# Side-chain preferences of a nanobody against Bordetella parapertussis DsbA

Target, the thiol:disulfide interchange protein DsbA: QGAQQYVNINPPMPSDTPGKIEVLEFFAYTCPHCAAIEPMVEDWAKTAPQDVVLKQVPIAFNAGMKPLQQLYYTLQALERPDLHPKVFTAIHTERKRLFDKKAMGEWAASQGVDRAKFDSVFDSFSVQTQVQRASQLAEAAHIDGTPAFAVGGRYMTSPVLAGNDYAGALKVVDQLIVQSRK

Starting nanobody (VHH): DVQLVESGGGLVQPGGSLRLSCAASGFTFSIYTMGWFRQAPGKEREFIGAIGRRGVSPFYAVSEWGRFTISRDNSKNTLYLQMNSLRPEDTAVYYCAATRRKPLMSPERIDYWGQGTLVTVSS

Predicted starting complex, target first:
């Protein structure tokens, strides 16, 4: 292989999961490539080694994207991770403008989520804290495009670095996991 | 010296399409995040979208999502904006912007601005 398929993260990022190799997937719900890779990431996670944990990190490149970060953490807190891929479908296939709290709440209600609970969790301190942490992680990894994968806090790869190949990016992630154990 | 020169603006009918280009010189284009902003008469300059230095995954302001496509060609030091289904409300001066290390695309984080190209959507 002529071109290096990852970059180093300097300084290395601290782990939020002691004893495991964190794989951070940086994504945005408005990103078409993130929508395309989502089924592959789901399949990859089902067979990840026991010493590896996947954490999905929603990013905001501007203030208008913050509600998209809040949506991710709200659905997680409401124990509806099944809705994560459905958000991508709603935005990219159904062309729904799920871009503010009101639209997101109406959509979540259409998916069986209690609207009052959605609204309360969306604005909660817990969701806000996770959003702040997500933005800190994206800055530490120098993320300027999605999807991107940080492995072990030391390496970053992406479909672009892997030759514009979604499956290739996940193979590079696997290689970097092995490299992280050394 | 650094130059960002937009082209491709002009008069177009509602429902039409335009492709804007931004030719860059005087800096290492391939290490910059590139973006588009626009400013309608009497309004603040607003973010349209941006594309990271490796060029695969553009990000759009939520208000403009779905109609516009941003791309870049690092071999030609050129940034593009494809605009479809244009409406009179899209009439504005469109600006190319470059920044190096910040994922947030706000005006105070922009290192270099182009001079702008006028797009007029009118029947």
């Amino acid at each position: 292989q002529g071109a290096q398929q990852y970059v180093n993260i300097n300084p290395p990022m601290p782990s939020d999961t002691p004893g495991k190799i964190e794989v951070l997937e940086f994504f945005a719900y408005t990103c078409p490539h993130c929508a395309a890779i989502e089924p592959m990431v789901e399949d990859w996670a089902k067979t990840a080694p026991q010493d590896v944990v996947l954490k999905q990190v929603p990013i905001a490149f501007n203030a208008g994207m913050k509600p998209l970060q809040q949506l991710y953490y709200t659905l997680q807190a409401l124990e509806r991770p099944d809705l994560h891929p459905k958000v991508f479908t709603a935005i990219h296939t159904e062309r729904k403008r799920l871009f503010d709290k009101k639209a997101m709440g109406e959509w979540a209600a259409s998916q069986g989520v209690d609207r009052a609970k959605f609204d309360s969790v969306f604005d909660s301190f817990s969701v806000q804290t996770q959003v702040q942490r997500a933005s800190q992680l994206a800055e530490a990894a120098h993320i300027d495009g999605t999807p991107a994968f940080a492995v072990g806090g030391r390496y970053m790869t992406s479909p672009v670095l892997a030759g514009n190949d979604y499956a290739g990016a996940l193979k590079v992630v696997d290689q970097l996991i092995v490299q992280s154990r050394k | 010296d650094v130059q960002l020169v937009e082209s491709g603006g002009g008069l177009v009918q509602p429902g039409g399409s335009l492709r804007l280009s931004c030719a860059a010189s005087g800096f290492t284009f391939s290490i910059y995040t590139m973006g588009w902003f626009r400013q309608a008469p009497g309004k603040e300059r607003e973010f349209i979208g941006a594309i990271g230095r490796r060029g695969v995954s553009p990000f759009y302001a939520v208000s403009e999502w779905g109609r516009f496509t941003i791309s870049r060609d690092n071999s030609k030091n050129t940034l593009y904006l494809q605009m479809n289904s244009l409406r009179p409300e899209d009439t504005a001066v469109y600006y190319c912007a470059a920044t190096r290390r910040k994922p947030l695309m706000s005006p105070e984080r922009i290192d270099y601005w182009g001079q702008g190209t006028l797009v007029t959507v009118s029947s």

The site on DsbA comprised a loop from H142 to T146, with the acidic D144 at its centre, a largely helical patch of H33, P159, V160, L161 and Y166, and loops around F61 and R97. Residues are numbered sequentially along each chain, not by an antibody scheme.

All structures and outcomes were computed predictions, untested by experiment. Each trial made one or more swaps in the template, meaning the best binder so far, and was judged against it. Only swaps that brought a predicted gain were carried forward.

## CDR1 and CDR2 near target G145 and T146

Trial 1, T33K/S57D, gave a predicted loss. Neither the starting nanobody nor this variant could be placed reliably on the target, so no contact explained the effect of the two new charges.

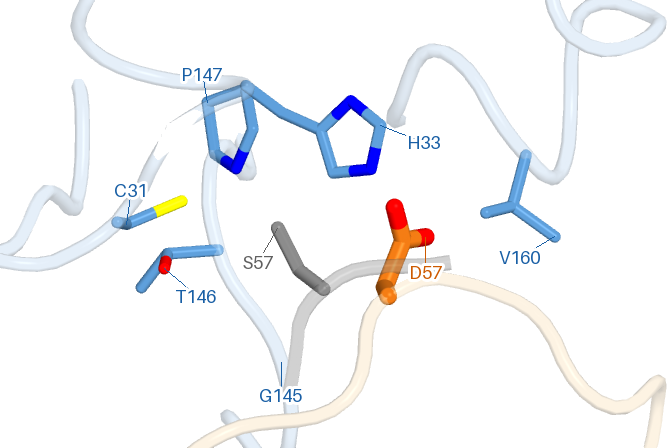
S57D near target H33, G145 and T146, with the old side chain in gray, the new one in orange and target residues in blue. Each close-up shows one of several predicted models, with close polar atoms joined by dashes; the text counts only contacts that most of the models share.

In trial 2, V56F made the nanobody more likely to bind, by the model, and entered the template. The complex now had a well-defined arrangement, with the phenyl ring against target G145, S158 and V160. The larger hydrophobic side chain probably supplied an anchor that valine could not.

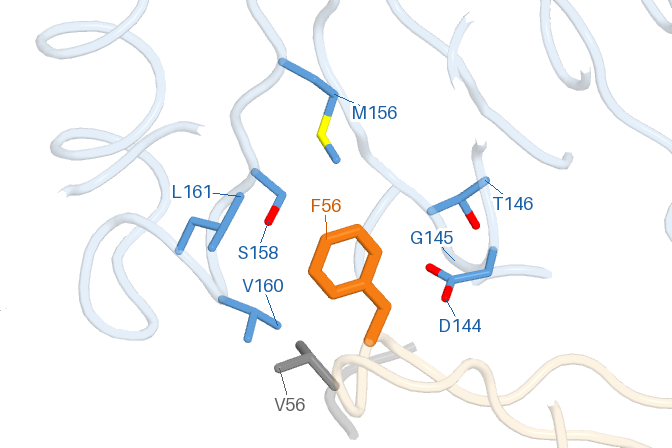
V56F beside target G145, S158 and V160.

F56H, in trial 3, was a predicted loss. Histidine still lay against target G145 and V160 and formed a hydrogen bond to S158, while further contacts appeared elsewhere. These apparently did not compensate for a smaller, more polar ring beside the target's valine.

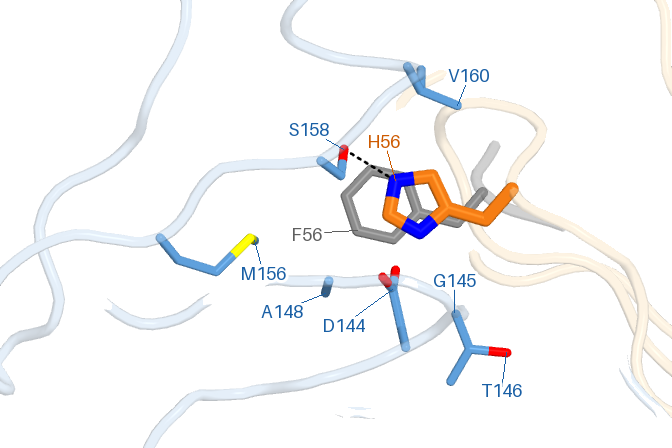
F56H with target G145, S158 and V160.

Trial 4 introduced S57L, and the model judged binding less likely. Serine had hydrogen-bonded to the backbone of target T146, whereas the leucine variant had no dependable placement. Losing the hydroxyl, adding bulk or both may have been responsible.

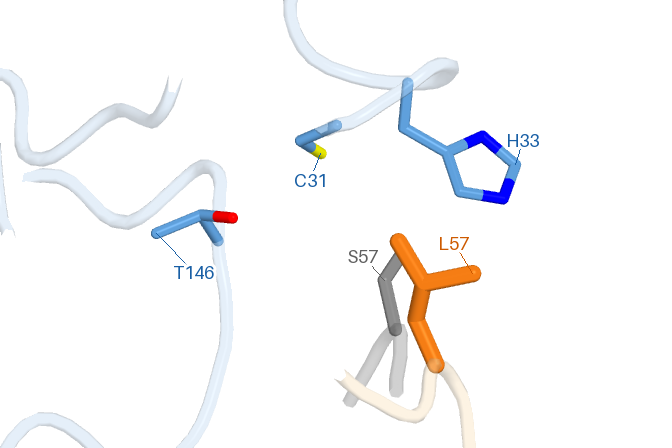
S57L near target C31, H33 and T146.

With F56W in trial 5, the prediction was essentially unchanged, and phenylalanine stayed. Tryptophan touched the same target residues, G145, S158 and V160, so in this arrangement its larger ring found no additional partner.

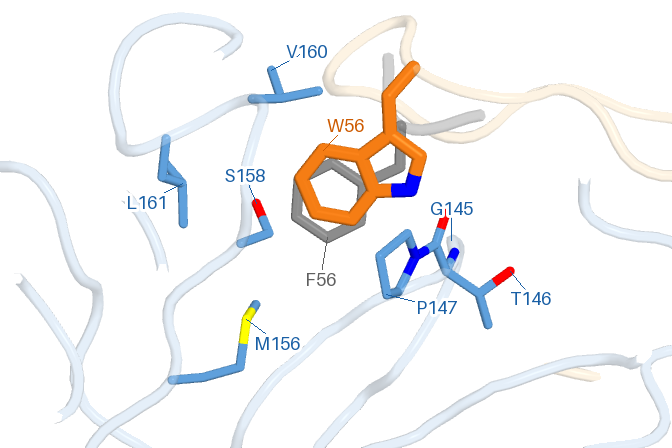
F56W beside target G145, S158 and V160.

## CDR3 and CDR2 at target F61 and the helical patch

Trial 6, M105F in CDR3, brought a predicted gain and was retained. Methionine had only grazed target F61 and N62, whereas phenylalanine made a main-chain hydrogen bond with the backbone of F61. Binder K102 also came against target H142. Since the new bond involved no side-chain atoms, the ring presumably helped by influencing how the loop sat.

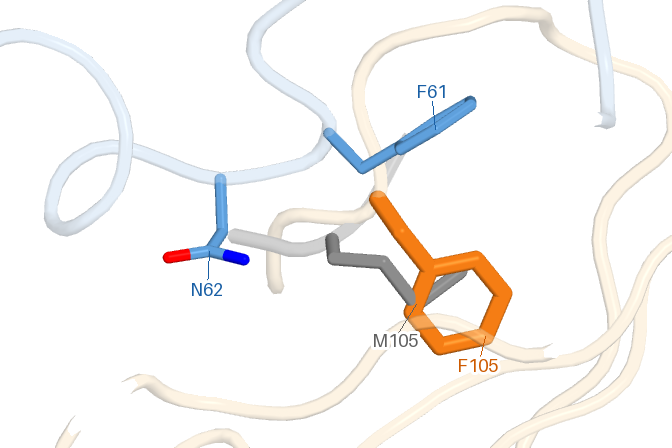
M105F next to target F61 and N62.

Trial 7 repeated F56W on the new template and produced a predicted gain, so tryptophan was adopted. In this background, binder F56 had been lying against target H33, P159 and V160, with its backbone hydrogen-bonded to H33. The indole kept those contacts and also reached target Y166. The changed surroundings probably explain why a previously neutral swap now helped: a larger ring is useful when there is more surface within reach.

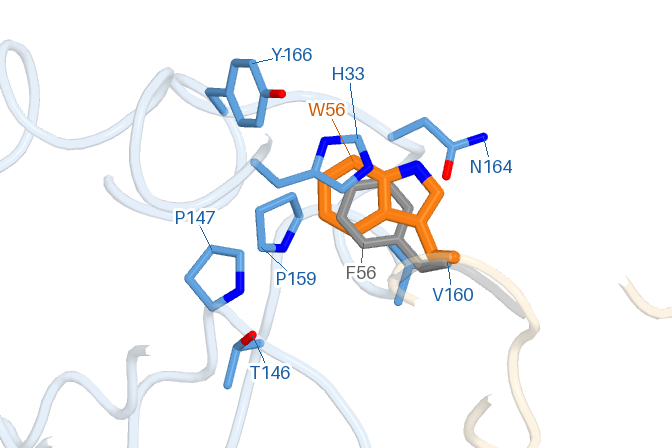
F56W among target H33, P159, V160 and Y166.

The pair R53G/F59S in trial 8 was less likely to bind, by the model. Binder position 53 kept its backbone hydrogen bond to target D144, and position 59 still touched target F61, so the contacts offered little explanation. Glycine may have loosened CDR2, or serine may have covered the target's ring less well, but the two effects were not separated.

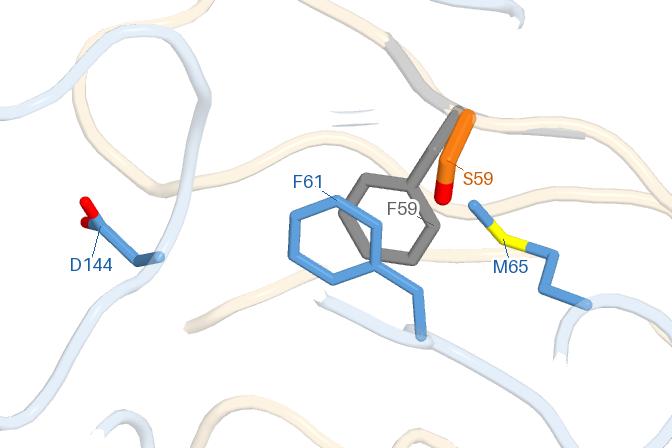
F59S near target F61, M65 and D144.

Trial 9 combined R54Y/K102P for a predicted gain, and both swaps joined the template. Tyrosine gave up arginine's salt bridge to target D144 but stayed against V160 and L161, while proline preserved lysine's contacts with target H142, I143 and D144. Binder T33 and G52 gained hydrogen bonds to target D144, although binder W65 lost one to target R97. A better fit around the aspartate is a plausible cause, but neither swap could be credited alone.

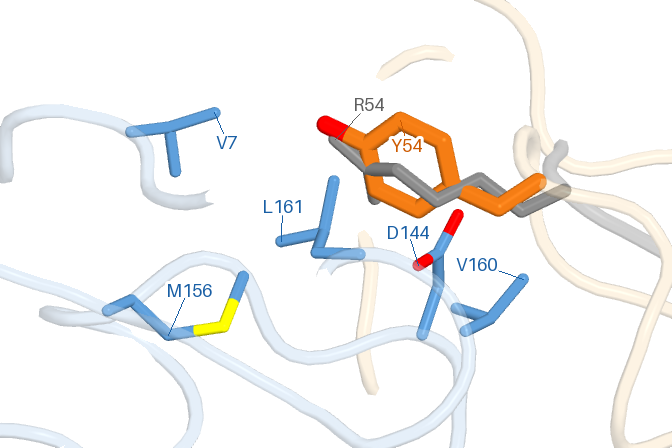
R54Y with target D144, V160 and L161.

W56P/P107E, in trial 10, led to a predicted loss. Proline at 56 kept target H33 and V160 but exchanged P159, N164 and Y166 for T146 and P147. Target D144 also lost its hydrogen bond with binder G52 and its salt bridge with binder R53. Binder position 107 made no lasting contact in either form, though an effect on CDR3 shape could not be excluded.

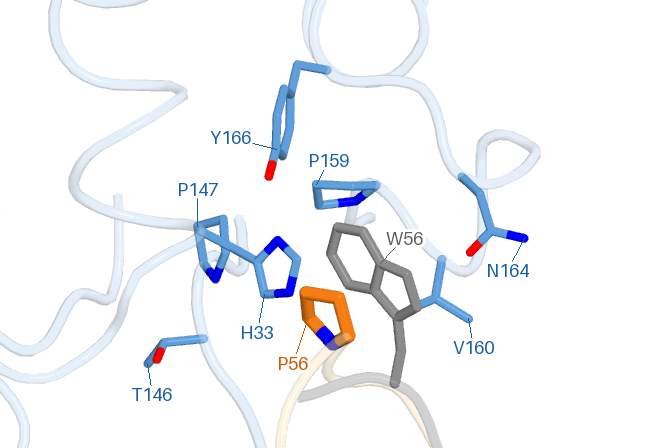
W56P among target H33, P147, V160 and Y166.

In trial 11, W56L lowered the modelled likelihood of binding. Leucine held on to target H33 and V160 but fell short of P159, N164 and Y166, and binder G52 and S57 lost their hydrogen bonds to the target backbone. Hydrophobicity alone seemed a poor substitute for the broad, flat indole.

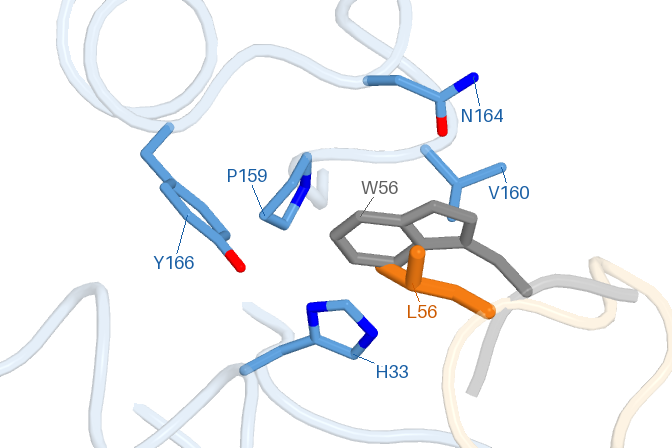
W56L beside target H33, P159, V160 and Y166.

## The CDRs around the target's D144 loop

Trial 12, P103V, made no appreciable difference to the prediction and was not kept. Proline had rested on target F61, A138 and E139, and valine lay on S135 and A138. Binder L104 gained backbone hydrogen bonds to target A60 and F61, while binder P102 left target H142 and I143, suggesting a roughly even trade along CDR3.

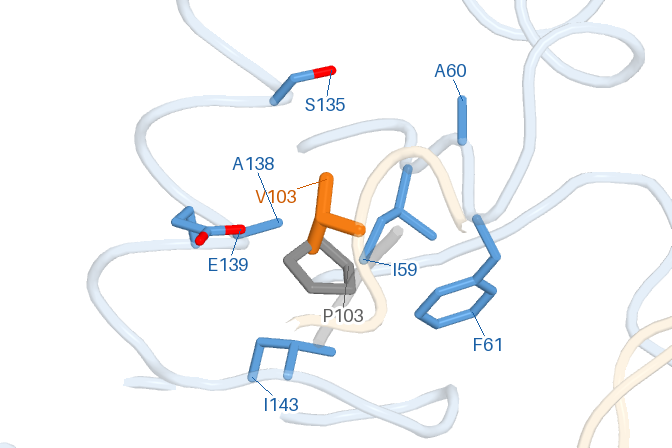
P103V near target F61, S135, A138 and E139.

R53Y/W56H followed in trial 13, with a predicted loss. Tyrosine kept the backbone hydrogen bond to target D144 but could not form arginine's salt bridge. Histidine left the helical patch for target D144 and G145, and binder T33 and G52 lost their bonds to that aspartate. Either swap could have contributed.

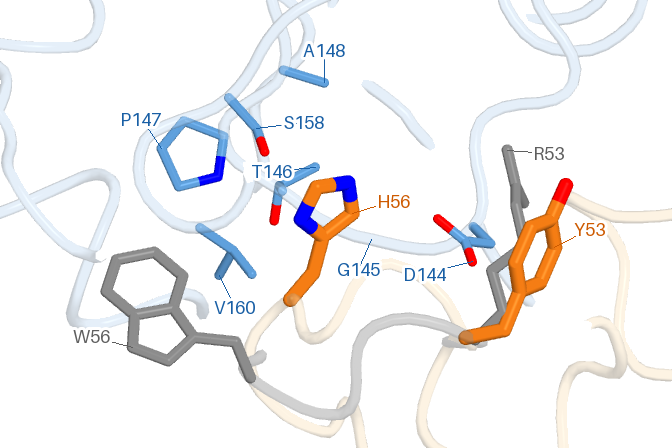
R53Y/W56H with target D144, G145 and V160.

Trial 14 paired Y54I/W56S, which the model found less likely to bind. Isoleucine touched target L161 but no longer V160. Serine, like histidine before it, hydrogen-bonded to target D144 and made none of tryptophan's contacts. The new polar interactions probably could not replace the packing of two aromatic rings.

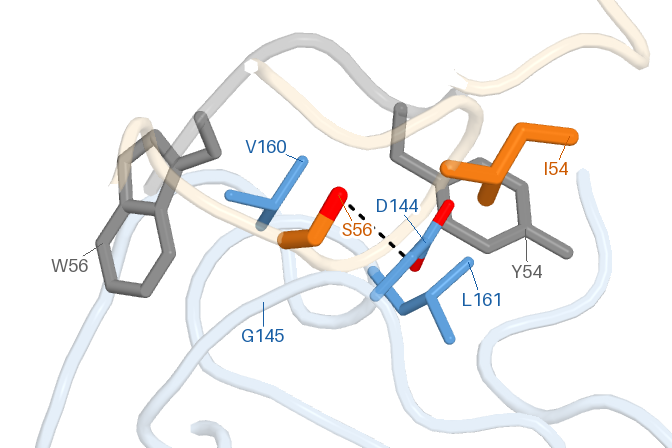
Y54I/W56S near target D144, G145, V160 and L161, with the old binder laid onto the new pose.

T33N, the CDR1 swap of trial 15, was a predicted loss. Threonine had both pressed against target D144 and hydrogen-bonded to it, whereas asparagine scarcely reached it. Binder G52 and R53 also lost their backbone bonds to that residue. The placement of the short hydroxyl side chain thus appeared to matter more than polarity in general.

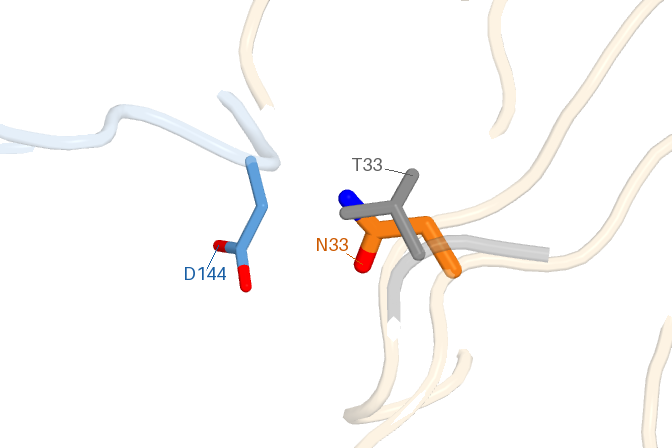
T33N beside target D144.

In trial 16, P102T left binding about as likely as before, by the model, and proline remained. Threonine still touched target D144 and replaced packing on H142 and I143 with hydrogen bonds to their backbone. This stretch of the target seemed to accept either kind of contact.

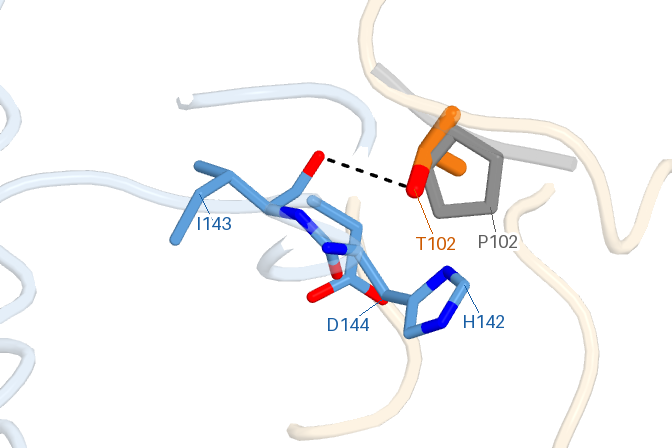
P102T along target H142, I143 and D144.

## CDR2 beside target H33

Trial 17 made W56P on its own and gave a predicted loss. Proline touched target H33, P147 and V160 but missed P159, N164 and Y166, and binder T33 and G52 lost their bonds to target D144. The swap was therefore unfavorable even without P107E, perhaps because it both removed the indole and constrained the CDR2 backbone.

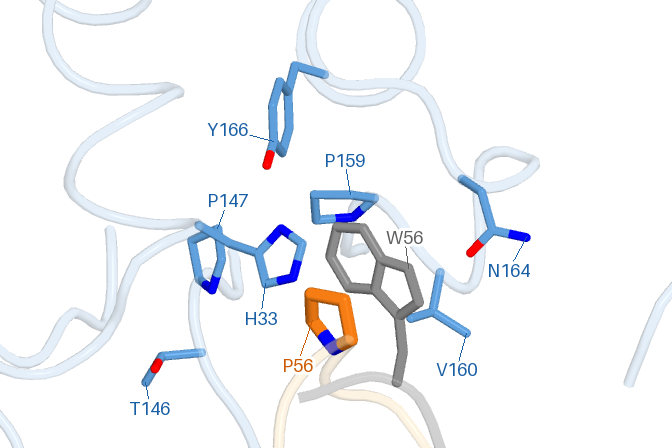
W56P with target H33, P147, P159, V160 and Y166.

After S57T in trial 18, the nanobody was less likely to bind, by the model. Threonine packed against and hydrogen-bonded to target H33, in place of serine's bond to the backbone of target T146. Together with the leucine result, this suggested that the backbone bond mattered and that even an added methyl group could disturb it.

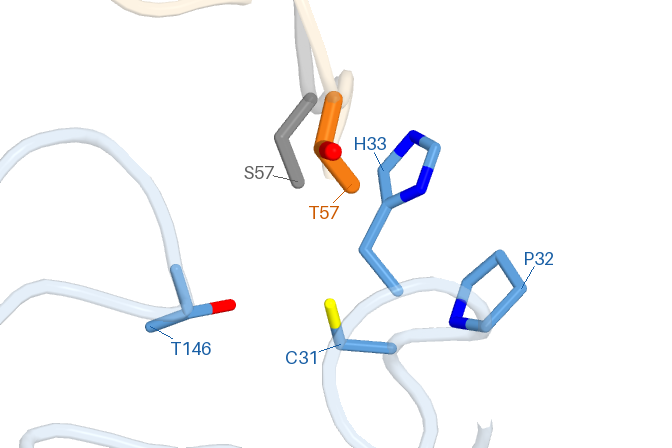
S57T near target C31, P32, H33 and T146.

Trial 19, the reversal W56F, resulted in a predicted loss. Phenylalanine covered target H33, P147, P159 and V160 but not N164 or Y166. The salt bridge from binder R53 to target D144 also disappeared, as did the contact of binder W65 with target R95. As in trial 7, the longer reach of tryptophan seemed to suit this arrangement.

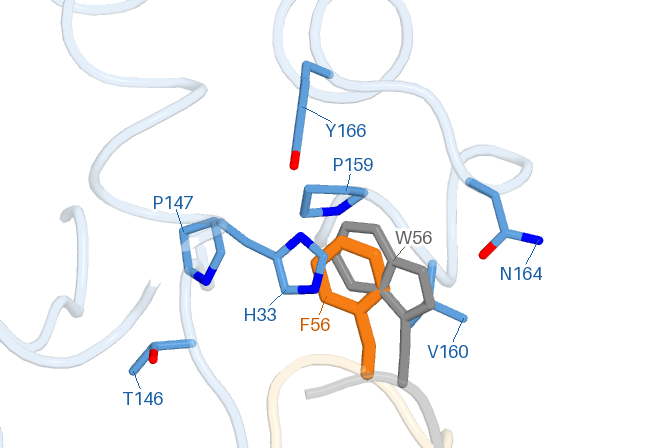
W56F among target H33, P159, V160, N164 and Y166.

## The interface as a whole

The best design was the template formed in trial 9. It carried R54Y/V56W/K102P/M105F and was, by the model, far more likely to bind than the starting nanobody.

Final sequence: DVQLVESGGGLVQPGGSLRLSCAASGFTFSIYTMGWFRQAPGKEREFIGAIGRYGWSPFYAVSEWGRFTISRDNSKNTLYLQMNSLRPEDTAVYYCAATRRPPLFSPERIDYWGQGTLVTVSS

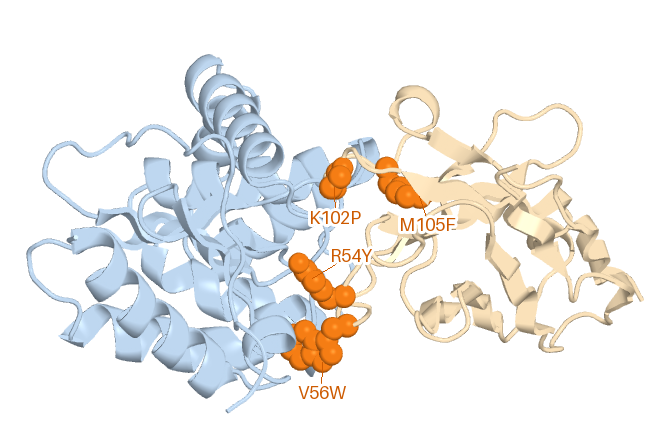
The final complex, with the target in pale blue, the binder in pale orange and the side chains that differ from the start as orange spheres.

The predictions favored a large aromatic side chain at binder position 56, with tryptophan spanning target H33, P159, V160, N164 and Y166. Its advantage over phenylalanine appeared only once binder F105 was present, itself preferred to methionine beside target F61. They also favored a precise polar fit to the central loop: binder T33, the G52 backbone and the positively charged R53 around target D144, and a small serine at 57 bonded to the backbone of target T146.

Binder Y54, on target V160 and L161, was favored jointly with P102, although threonine served about equally at 102, as did valine at 103. Binder F59 lay on target F61 but, like R53, was changed only as part of a pair. Framework residues F47, V62 and W65, along with L104 and R109 in CDR3, also met the target but were never varied.

The predictions argued against small, aliphatic or polar residues at binder position 56, larger side chains at 57 and asparagine at 33. Across these variants, a new hydrogen bond generally did not make up for lost aromatic packing or a disturbed hold on the target's D144 loop.